# Shaping an antibody against a DUF86 protein

The target is a bacterial DUF86 domain-containing protein. Its site is mostly helical, with hydrophobic L70, W71 and F74 amid polar and charged residues such as R69, N73 and D97.

Target sequence: MRIPDRIRVEHIDEAISEIESYIAGVTEEEFRESSLIRSATIRQFEIIGEAANAVSEEFENQHPEIPWRLWANFRNVLIHQYFGVDYAEVYKTVQNDMPELKSHIRNILSHSQAES

The binder is an antibody Fv with a heavy chain (HC) and a light chain (LC), each numbered sequentially. Residues without a chain label belong to the target.

Starting design: VH: EVQLVESGPALVKPTQTLTLTCSFSGFSLSTTGVYVSWIRQPPGKALEWLALIEIAEDDDYITYSSSLKTRLTISKDTSKSQVVLTMTNMDPVDTATYYCARLGGGSSFLKGGLALWGRGTLVTVSS VL: QPVLTQPPSASGTPGQRVTISCSGSSSIILKYRLSWYQQVPGTAPKLLIYGANNRPSGVPDRFSGSKSATSASLAISGLQSEDEADYYCAAAKLTRNISMVFGGGTKLTVL

Computed backbone of the complex, before any changes:
Amino acid sequence: MRIPDRIRVEHIDEAISEIESYIAGVTEEEFRESSLIRSATIRQFEIIGEAANAVSEEFENQHPEIPWRLWANFRNVLIHQYFGVDYAEVYKTVQNDMPELKSHIRNILSHSQAES
Amino acid sequence: EVQLVESGPALVKPTQTLTLTCSFSGFSLSTTGVYVSWIRQPPGKALEWLALIEIAEDDDYITYSSSLKTRLTISKDTSKSQVVLTMTNMDPVDTATYYCARLGGGSSFLKGGLALWGRGTLVTVSS
Amino acid sequence: QPVLTQPPSASGTPGQRVTISCSGSSSIILKYRLSWYQQVPGTAPKLLIYGANNRPSGVPDRFSGSKSATSASLAISGLQSEDEADYYCAAAKLTRNISMVFGGGTKLTVL
């Protein structure tokens, strides 16, 4: 059974909320020094990447405002950089890129009730 | 430090196949989400996107301009830090400066944009 | 094929504010990732603006970008003689089938 695209989007929204709770009040220095917060945050980005990769091509074409290919590939980047992972770059992604994704995801979820 | 350099013939005859190489340095195998794109610019004219390939992915992720895809082949050799573009059946209208450029990498990864460009190589197609 | 339309030229005097437009369908302007490039004659393009309104490191804050439903805009405040260049807008669809399109370019003359 194929998981609906909207459920994949809900998974992304949930992962974003988890990251926000982990990072609340956390400085970049505290992030780099906490293996617990780092590991939890990275796991949620993996979930975001998996969901972005699983969304159908038609759904992606309806929502090209999200860089789906780059988010899907972000999971692979995290894995391939295990020995050289730059945790400052992960923290920057939370601060600089995740808010835009959140906005687009929430907009998609809010419009499902307005569909004809 | 991070550099892309295009190389290839300055002159190609009509009907011949063009082969261009983009050599890059300053990337490690751990460089995140890096794509190399080819763009051309006929003299005095606009930029035209041609193709894109992902550098660090196990699968060959490749896309082509829809209007030119039957004439284009892009490939990579990560051991040589090179990307190669092949364009078949060259015609005088294909005379242009050819650029390679990088999409992704660093802090601009998820926002797009071609942040790093080679200086270009002029290819003239003439008999 | 997506089309981005720019005026072929624009001009201003030093110190003025100049705006360069980039028109397209609302599906492109509102949804694709927009960027702007500066090309000084004889050189490669340089990224000025990405994601419609973000500046890379090293780009002065007098360059700014914005968009509306069918148009993107590059604004240059405090115009300087070195801003004389060609300016290209671009749109990227960053789905599983990545594609890009450039506008026709605008030649900016500083009078």
């Amino acid at each position: 059974m194929r998981i609906p695209d909207r459920i994949r989007v809900e998974h992304i929204d949930e992962a974003i909320s988890e990251i926000e709770s982990y990072i609340a009040g956390v400085t970049e220095e505290e992030f780099r020094e906490s293996s617990l917060i780092r590991s939890a945050t990275i796991r949620q980005f993996e979930i975001i990447g998996e969901a972005a990769n699983a969304v159908s091509e038609e759904f992606e074409n309806q929502h090209p405002e999200i860089p789906w290919r780059l988010w899907a590939n972000f999971r692979n980047v995290l894995i391939h950089q295990y020995f050289g992972v730059d945790y400052a770059e992960v923290y920057k992604t939370v601060q600089n890129d995740m808010p835009e994704l959140k906005s687009h995801i929430r907009n998609i979820l809010s419009h499902s009730q307005a569909e004809s | 430090e991070v550099q892309l350099v295009e190389s290839g013939p300055a002159l190609v005859k009509p009907t011949q196949t063009l082969t261009l190489t983009c050599s890059f340095s300053g990337f490690s195998l751990s460089t995140t989400g890096v794509y190399v794109s080819w763009i051309r610019q006929p003299p005095g004219k606009a930029l035209e996107w041609l193709a894109l390939i992902e550098i660090a992915e196990d699968d060959d992720y490749i896309t082509y301009s829809s209007s030119l895809k039957t004439r284009l082949t892009i490939s990579k050799d990560t051991s040589k830090s090179q990307v190669v573009l092949t364009m078949t059946n060259m015609d005088p209208v294909d005379t242009a400066t050819y650029y390679c450029a990088r999409l992704g990498g660093g802090s601009s990864f998820l926002k797009g944009g071609l942040a790093l460009w080679g200086r270009g190589t002029l290819v003239t197609v003439s008999s | 094929q997506p089309v981005l339309t720019q005026p072929p030229s624009a001009s201003g005097t030093p110190g003025q504010r100049v705006t360069i437009s980039c028109s397209g369908s609302s599906s492109i302007i509102l949804k694709y990732r927009l960027s702007w490039y500066q090309q000084v004659p004889g050189t490669a393009p340089k990224l000025l603006i990405y994601g419609a309104n973000n500046r890379p490191s090293g780009v002065p804050d007098r360059f700014s970008g914005s968009k509306s439903a069918t148009s993107a805009s590059l604004a240059i405040s405090g115009l300087q003689s070195e801003d004389e260049a060609d300016y290209y807008c671009a749109a990227a669809k960053l789905t599983r089938n990545i594609s890009m399109v450039f506008g026709g370019g605008t030649k900016l003359t500083v009078l």

Every structure and outcome here is computed, and nothing has been measured. Each step makes its swaps on the running best.

## Step 1

Problem: True or false: with LC I98->K, the binder is predicted to bind less well than the starting design.

Solution: False; it is predicted to bind better, and the swap is carried forward. In CDR-L3, isoleucine packs against R69, whereas lysine brings a like charge close to it, which hardly explains a gain. The benefit may lie elsewhere: HC T32 gains a hydrogen bond to N76, and HC Y35 packs on R69 and bonds to its backbone. Meanwhile, LC K31 and LC N97 lose hydrogen bonds to E65 and E57, respectively.

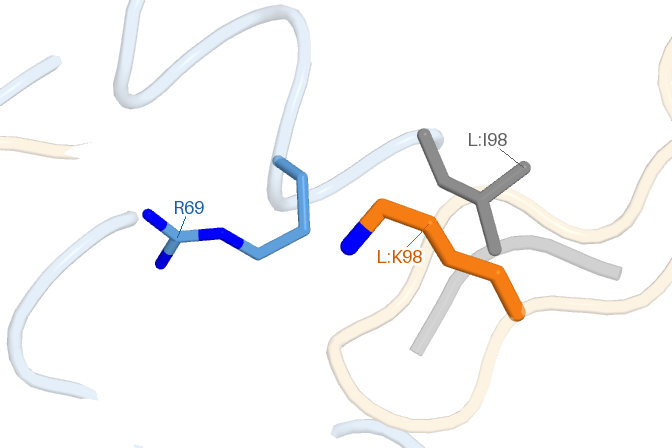
LC I98->K beside R69, with the old side chain gray, the new one orange and target residues blue. Each close-up shows one of several predicted models, with close polar atoms joined by dashes; some don't hold up in repeat predictions, and the text doesn't count them.

## Step 2

Problem: Can the variant with HC G106->Q and LC R33->N out-bind the running best in the model?

Solution: No, it is predicted to fall far short. The CDR-L1 arginine packs on P67 and forms a salt bridge with E100; short, neutral asparagine only brushes P67. In CDR-H3, glycine grazes V77 and E89, while glutamine finds no lasting contact, and HC F109 loses its packing on L70. The lost charge pair or a disturbed loop could be responsible.

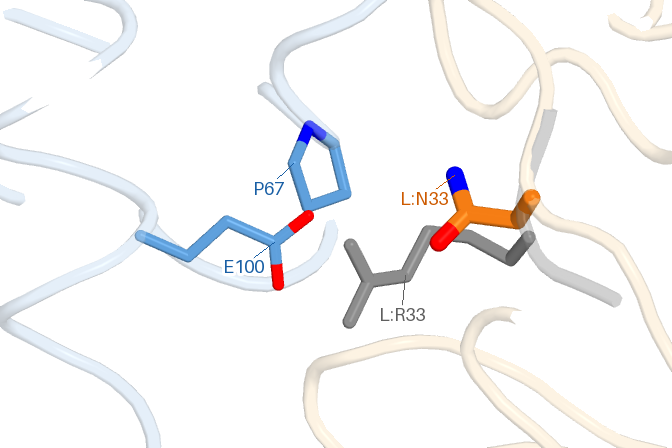
LC R33->N with target P67 and E100.

## Step 3

Problem: Do HC S107->G and HC K111->R reduce predicted affinity?

Solution: Yes, it seems to drop sharply. Both sit in CDR-H3. Serine hydrogen-bonds to E89 through its backbone and side chain, while glycine hardly reaches it. Arginine keeps lysine's charge but not its salt bridge with D97, suggesting that geometry matters too. Neither swap can be blamed alone.

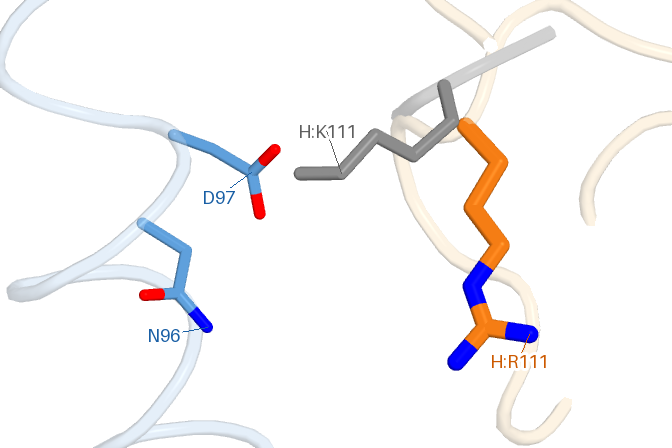
HC K111->R with target N96 and D97.

## Step 4

Problem: Could you say whether HC T31->H and LC T95->Y are likely to hurt the interaction?

Solution: Yes, they are predicted to hurt it badly. The CDR-H1 threonine rests against H80, but histidine holds no contact. In CDR-L3, threonine packs on E60 and P64, while tyrosine keeps only P64. HC Y35 also loses its hold on R69, so the larger rings may be shifting the pose.

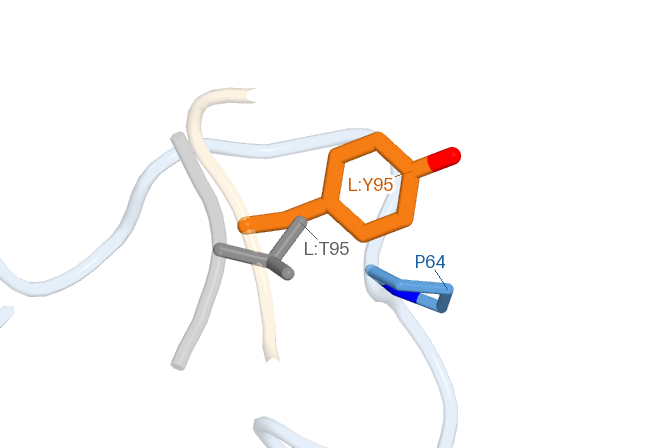
LC T95->Y with target P64, the old binder laid onto the new pose.

## Step 5

Problem: True or false: with HC E54->D and HC L110->V, modelled binding falls below that of the running best.

Solution: True; it is predicted to bind far less well. The CDR-H2 glutamate forms a salt bridge with R69 and a hydrogen bond with N73; aspartate, one carbon shorter, makes neither. In CDR-H3, leucine packs on L70, W71, F74 and D97, and valine lets go of L70. Both swaps plausibly cost reach.

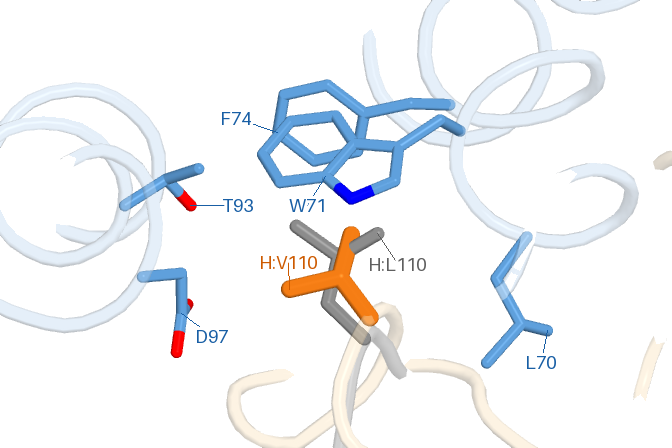
HC L110->V with target L70, W71, F74, T93 and D97.

## Step 6

Problem: Is the variant with LC P56->A and LC L94->M expected to out-bind the running best?

Solution: Yes, it is, and both swaps are kept. LC position 56, in CDR-L2, has no stable contact before or after. In CDR-L3, methionine preserves leucine's packing on P67 and L70 and its backbone hydrogen bonds with W68 and R69. LC K98 now packs against R69. Flexible methionine may settle the loop better, though the swaps are not tested separately.

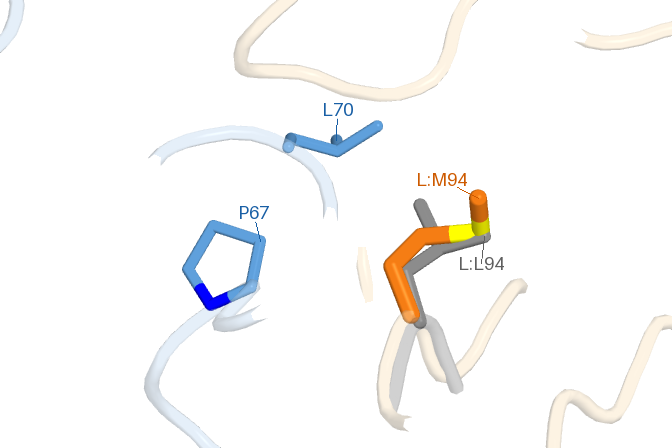
LC L94->M with target P67 and L70.

## Step 7

Problem: Do HC Y61->L and HC F109->D lower the computed affinity?

Solution: Yes, it seems to decrease. In CDR-H2, leucine packs on R69 as tyrosine does. The CDR-H3 phenylalanine covers L70, F74 and V77, whereas aspartate merely skims L70. A small, charged group suits that greasy surface poorly, making it the likelier cause.

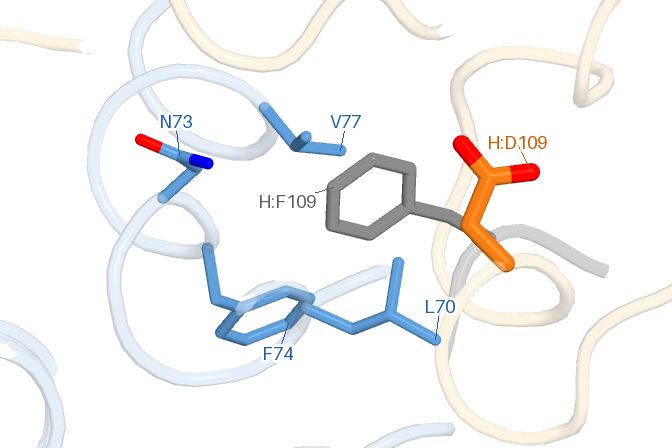
HC F109->D with target L70, N73, F74 and V77.

## Step 8

Problem: Would you expect HC G26->D and HC L110->F to harm the interaction?

Solution: Yes, the prediction is that they do. The CDR-H1 glycine grazes Y82, and aspartate loses even that. Phenylalanine keeps leucine's partners and adds T93, but HC F109 loses F74 and HC S107 loses a hydrogen bond to E89. The ring may crowd its neighbors in the loop.

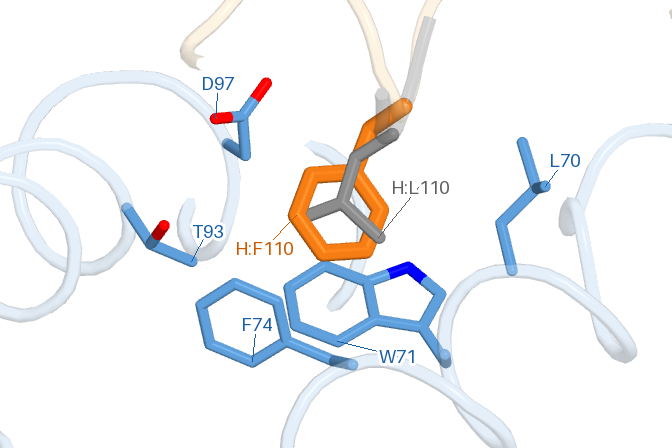
HC L110->F with target L70, W71, F74, T93 and D97.

## Step 9

Problem: True or false: HC G26->Q with HC T32->I leaves predicted binding weaker than the running best's.

Solution: False; it is predicted to bind about as well, and the running best stays. Glutamine, like glycine, only brushes Y82. Isoleucine trades threonine's hydrogen bond to N76 for packing on it. This part of CDR-H1 appears tolerant.

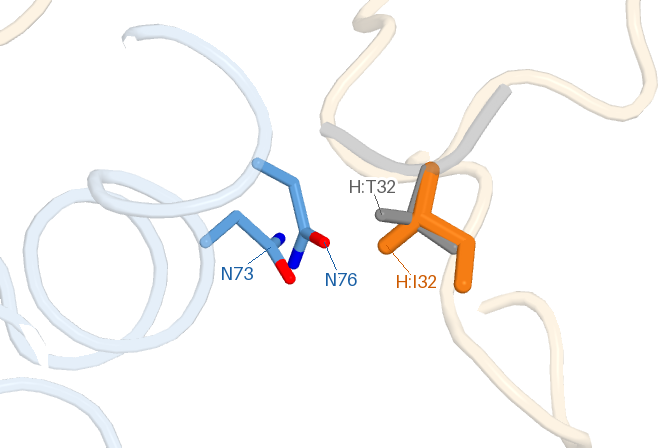
HC T32->I with target N73 and N76.

## Step 10

Problem: Can HC L110->V alone out-bind the running best in the model?

Solution: No, it is predicted to fall short. This time valine keeps all of leucine's partners, so the contacts do not explain the loss; the shorter side chain may simply fit less snugly. The steeper drop in step 5 hints that HC E54->D also did harm, although the background design differs.

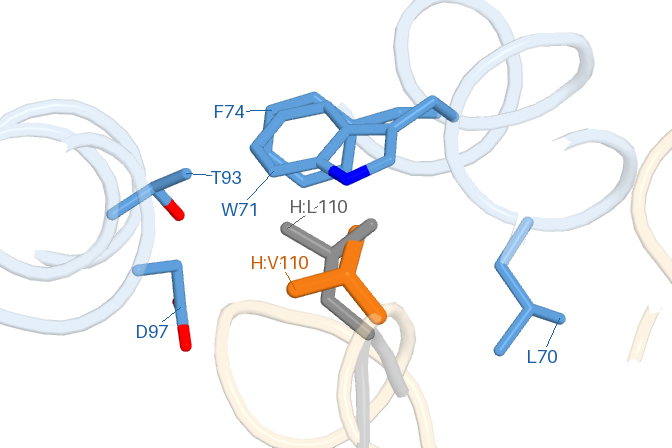
HC L110->V with target L70, W71, F74, T93 and D97.

## Step 11

Problem: Does HC L110->Y reduce predicted affinity?

Solution: Yes, it seems to fall steeply. Tyrosine gives up W71, F74 and D97 and scarcely meets L70, while HC F109 loses V77. With valine and phenylalanine also faring worse, this patch appears to prefer leucine's size and shape, and a hydroxyl may make a large ring harder still to bury.

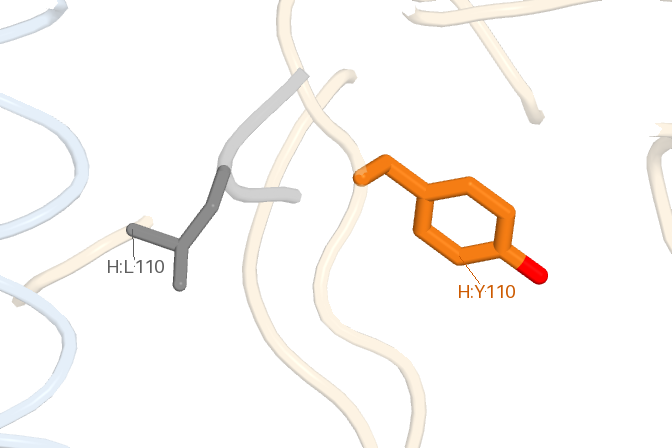
HC L110->Y, the old binder laid onto the new pose, with no target residue near enough to draw.

## Step 12

Problem: Could you tell whether HC T32->G is likely to hurt the interaction?

Solution: No, the predicted interaction stays about the same, and the swap is not kept. Glycine loses the hydrogen bond to N76, but the HC T31 backbone forms one instead, and HC Y35 packs on N73. As in step 9, the threonine hydroxyl looks dispensable.

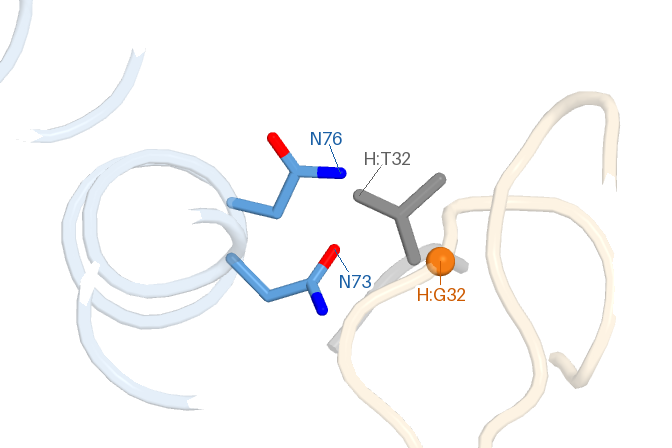
HC T32->G with target N73 and N76.

## Step 13

Problem: True or false: with HC Y35->F and HC S108->E, the binder is expected to bind less well than the running best.

Solution: False; it is predicted to bind better, and both swaps are carried forward. The CDR-H1 tyrosine packs on L70 and hydrogen-bonds to N73 and the R69 backbone; phenylalanine packs on all of them. N73 gains a hydrogen bond from the HC G33 backbone and packing from HC F109. HC position 108, in CDR-H3, has no lasting contact either way. Closer ring packing is a plausible explanation, but neither swap is isolated.

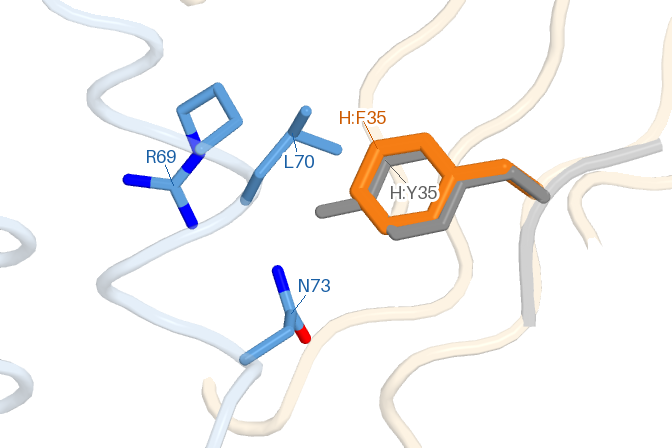
HC Y35->F with target R69, L70 and N73.

## Step 14

Problem: Is the variant with HC F35->R and HC G106->N predicted to out-bind the running best?

Solution: No, it falls far short in the model. Arginine only grazes R69, L70 and N73, where phenylalanine packs, and asparagine loses glycine's light touch on E89. HC G33 and HC E54 both lose their hydrogen bonds to N73. Repulsion from R69 may contribute, but so may replacing the glycine, as in step 2.

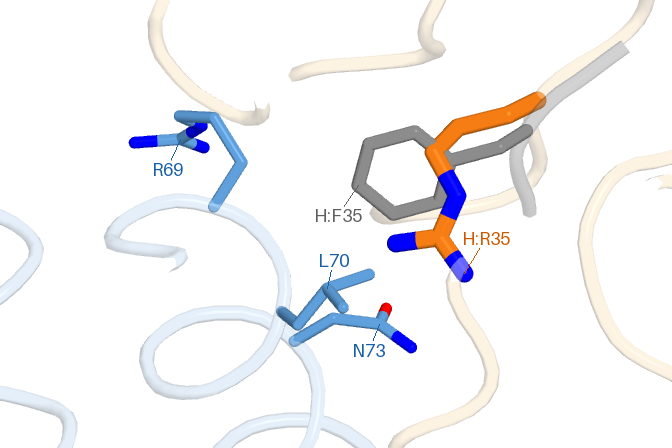
HC F35->R with target R69, L70 and N73.

## What this target wants

The overall best is the step 13 design, which carries LC I98->K, LC P56->A, LC L94->M, HC Y35->F and HC S108->E. Its modelled interface is confident, and it is predicted to bind far better than the start.

Final design: VH: EVQLVESGPALVKPTQTLTLTCSFSGFSLSTTGVFVSWIRQPPGKALEWLALIEIAEDDDYITYSSSLKTRLTISKDTSKSQVVLTMTNMDPVDTATYYCARLGGGSEFLKGGLALWGRGTLVTVSS VL: QPVLTQPPSASGTPGQRVTISCSGSSSIILKYRLSWYQQVPGTAPKLLIYGANNRASGVPDRFSGSKSATSASLAISGLQSEDEADYYCAAAKMTRNKSMVFGGGTKLTVL

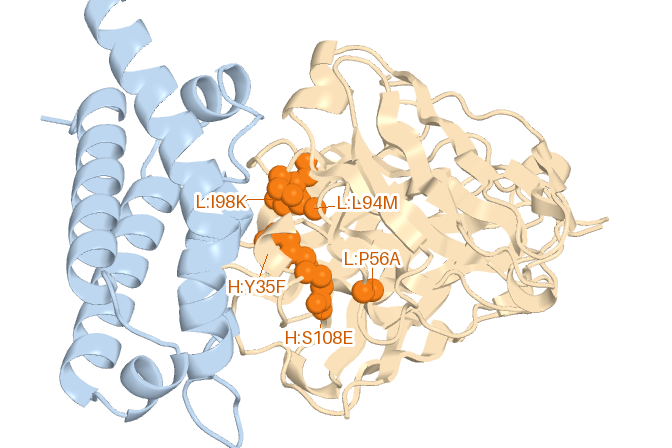
The final complex, with the target pale blue, the binder pale orange and side chains that differ from the start as orange spheres.

The predictions favor a hydrophobic center over L70, W71 and F74: leucine at HC 110, phenylalanine at HC 109 and HC 35, and methionine at LC 94, whose backbone pairs with W68 and R69. Lysine is favored over isoleucine at LC 98, despite the nearby R69.

Around that center, they favor polar partners with the right reach: HC E54 for R69 and N73, HC S107 for E89, HC K111 for D97 and LC R33 for E100. These preferences come from paired swaps, so each is tentative. HC positions 26 and 32 appear to allow some variation.

The modelled results argue against shrinking or enlarging HC L110, placing a charge at HC 109 or HC 35, and, less certainly, adding bulk at HC G106, HC T31 or LC T95.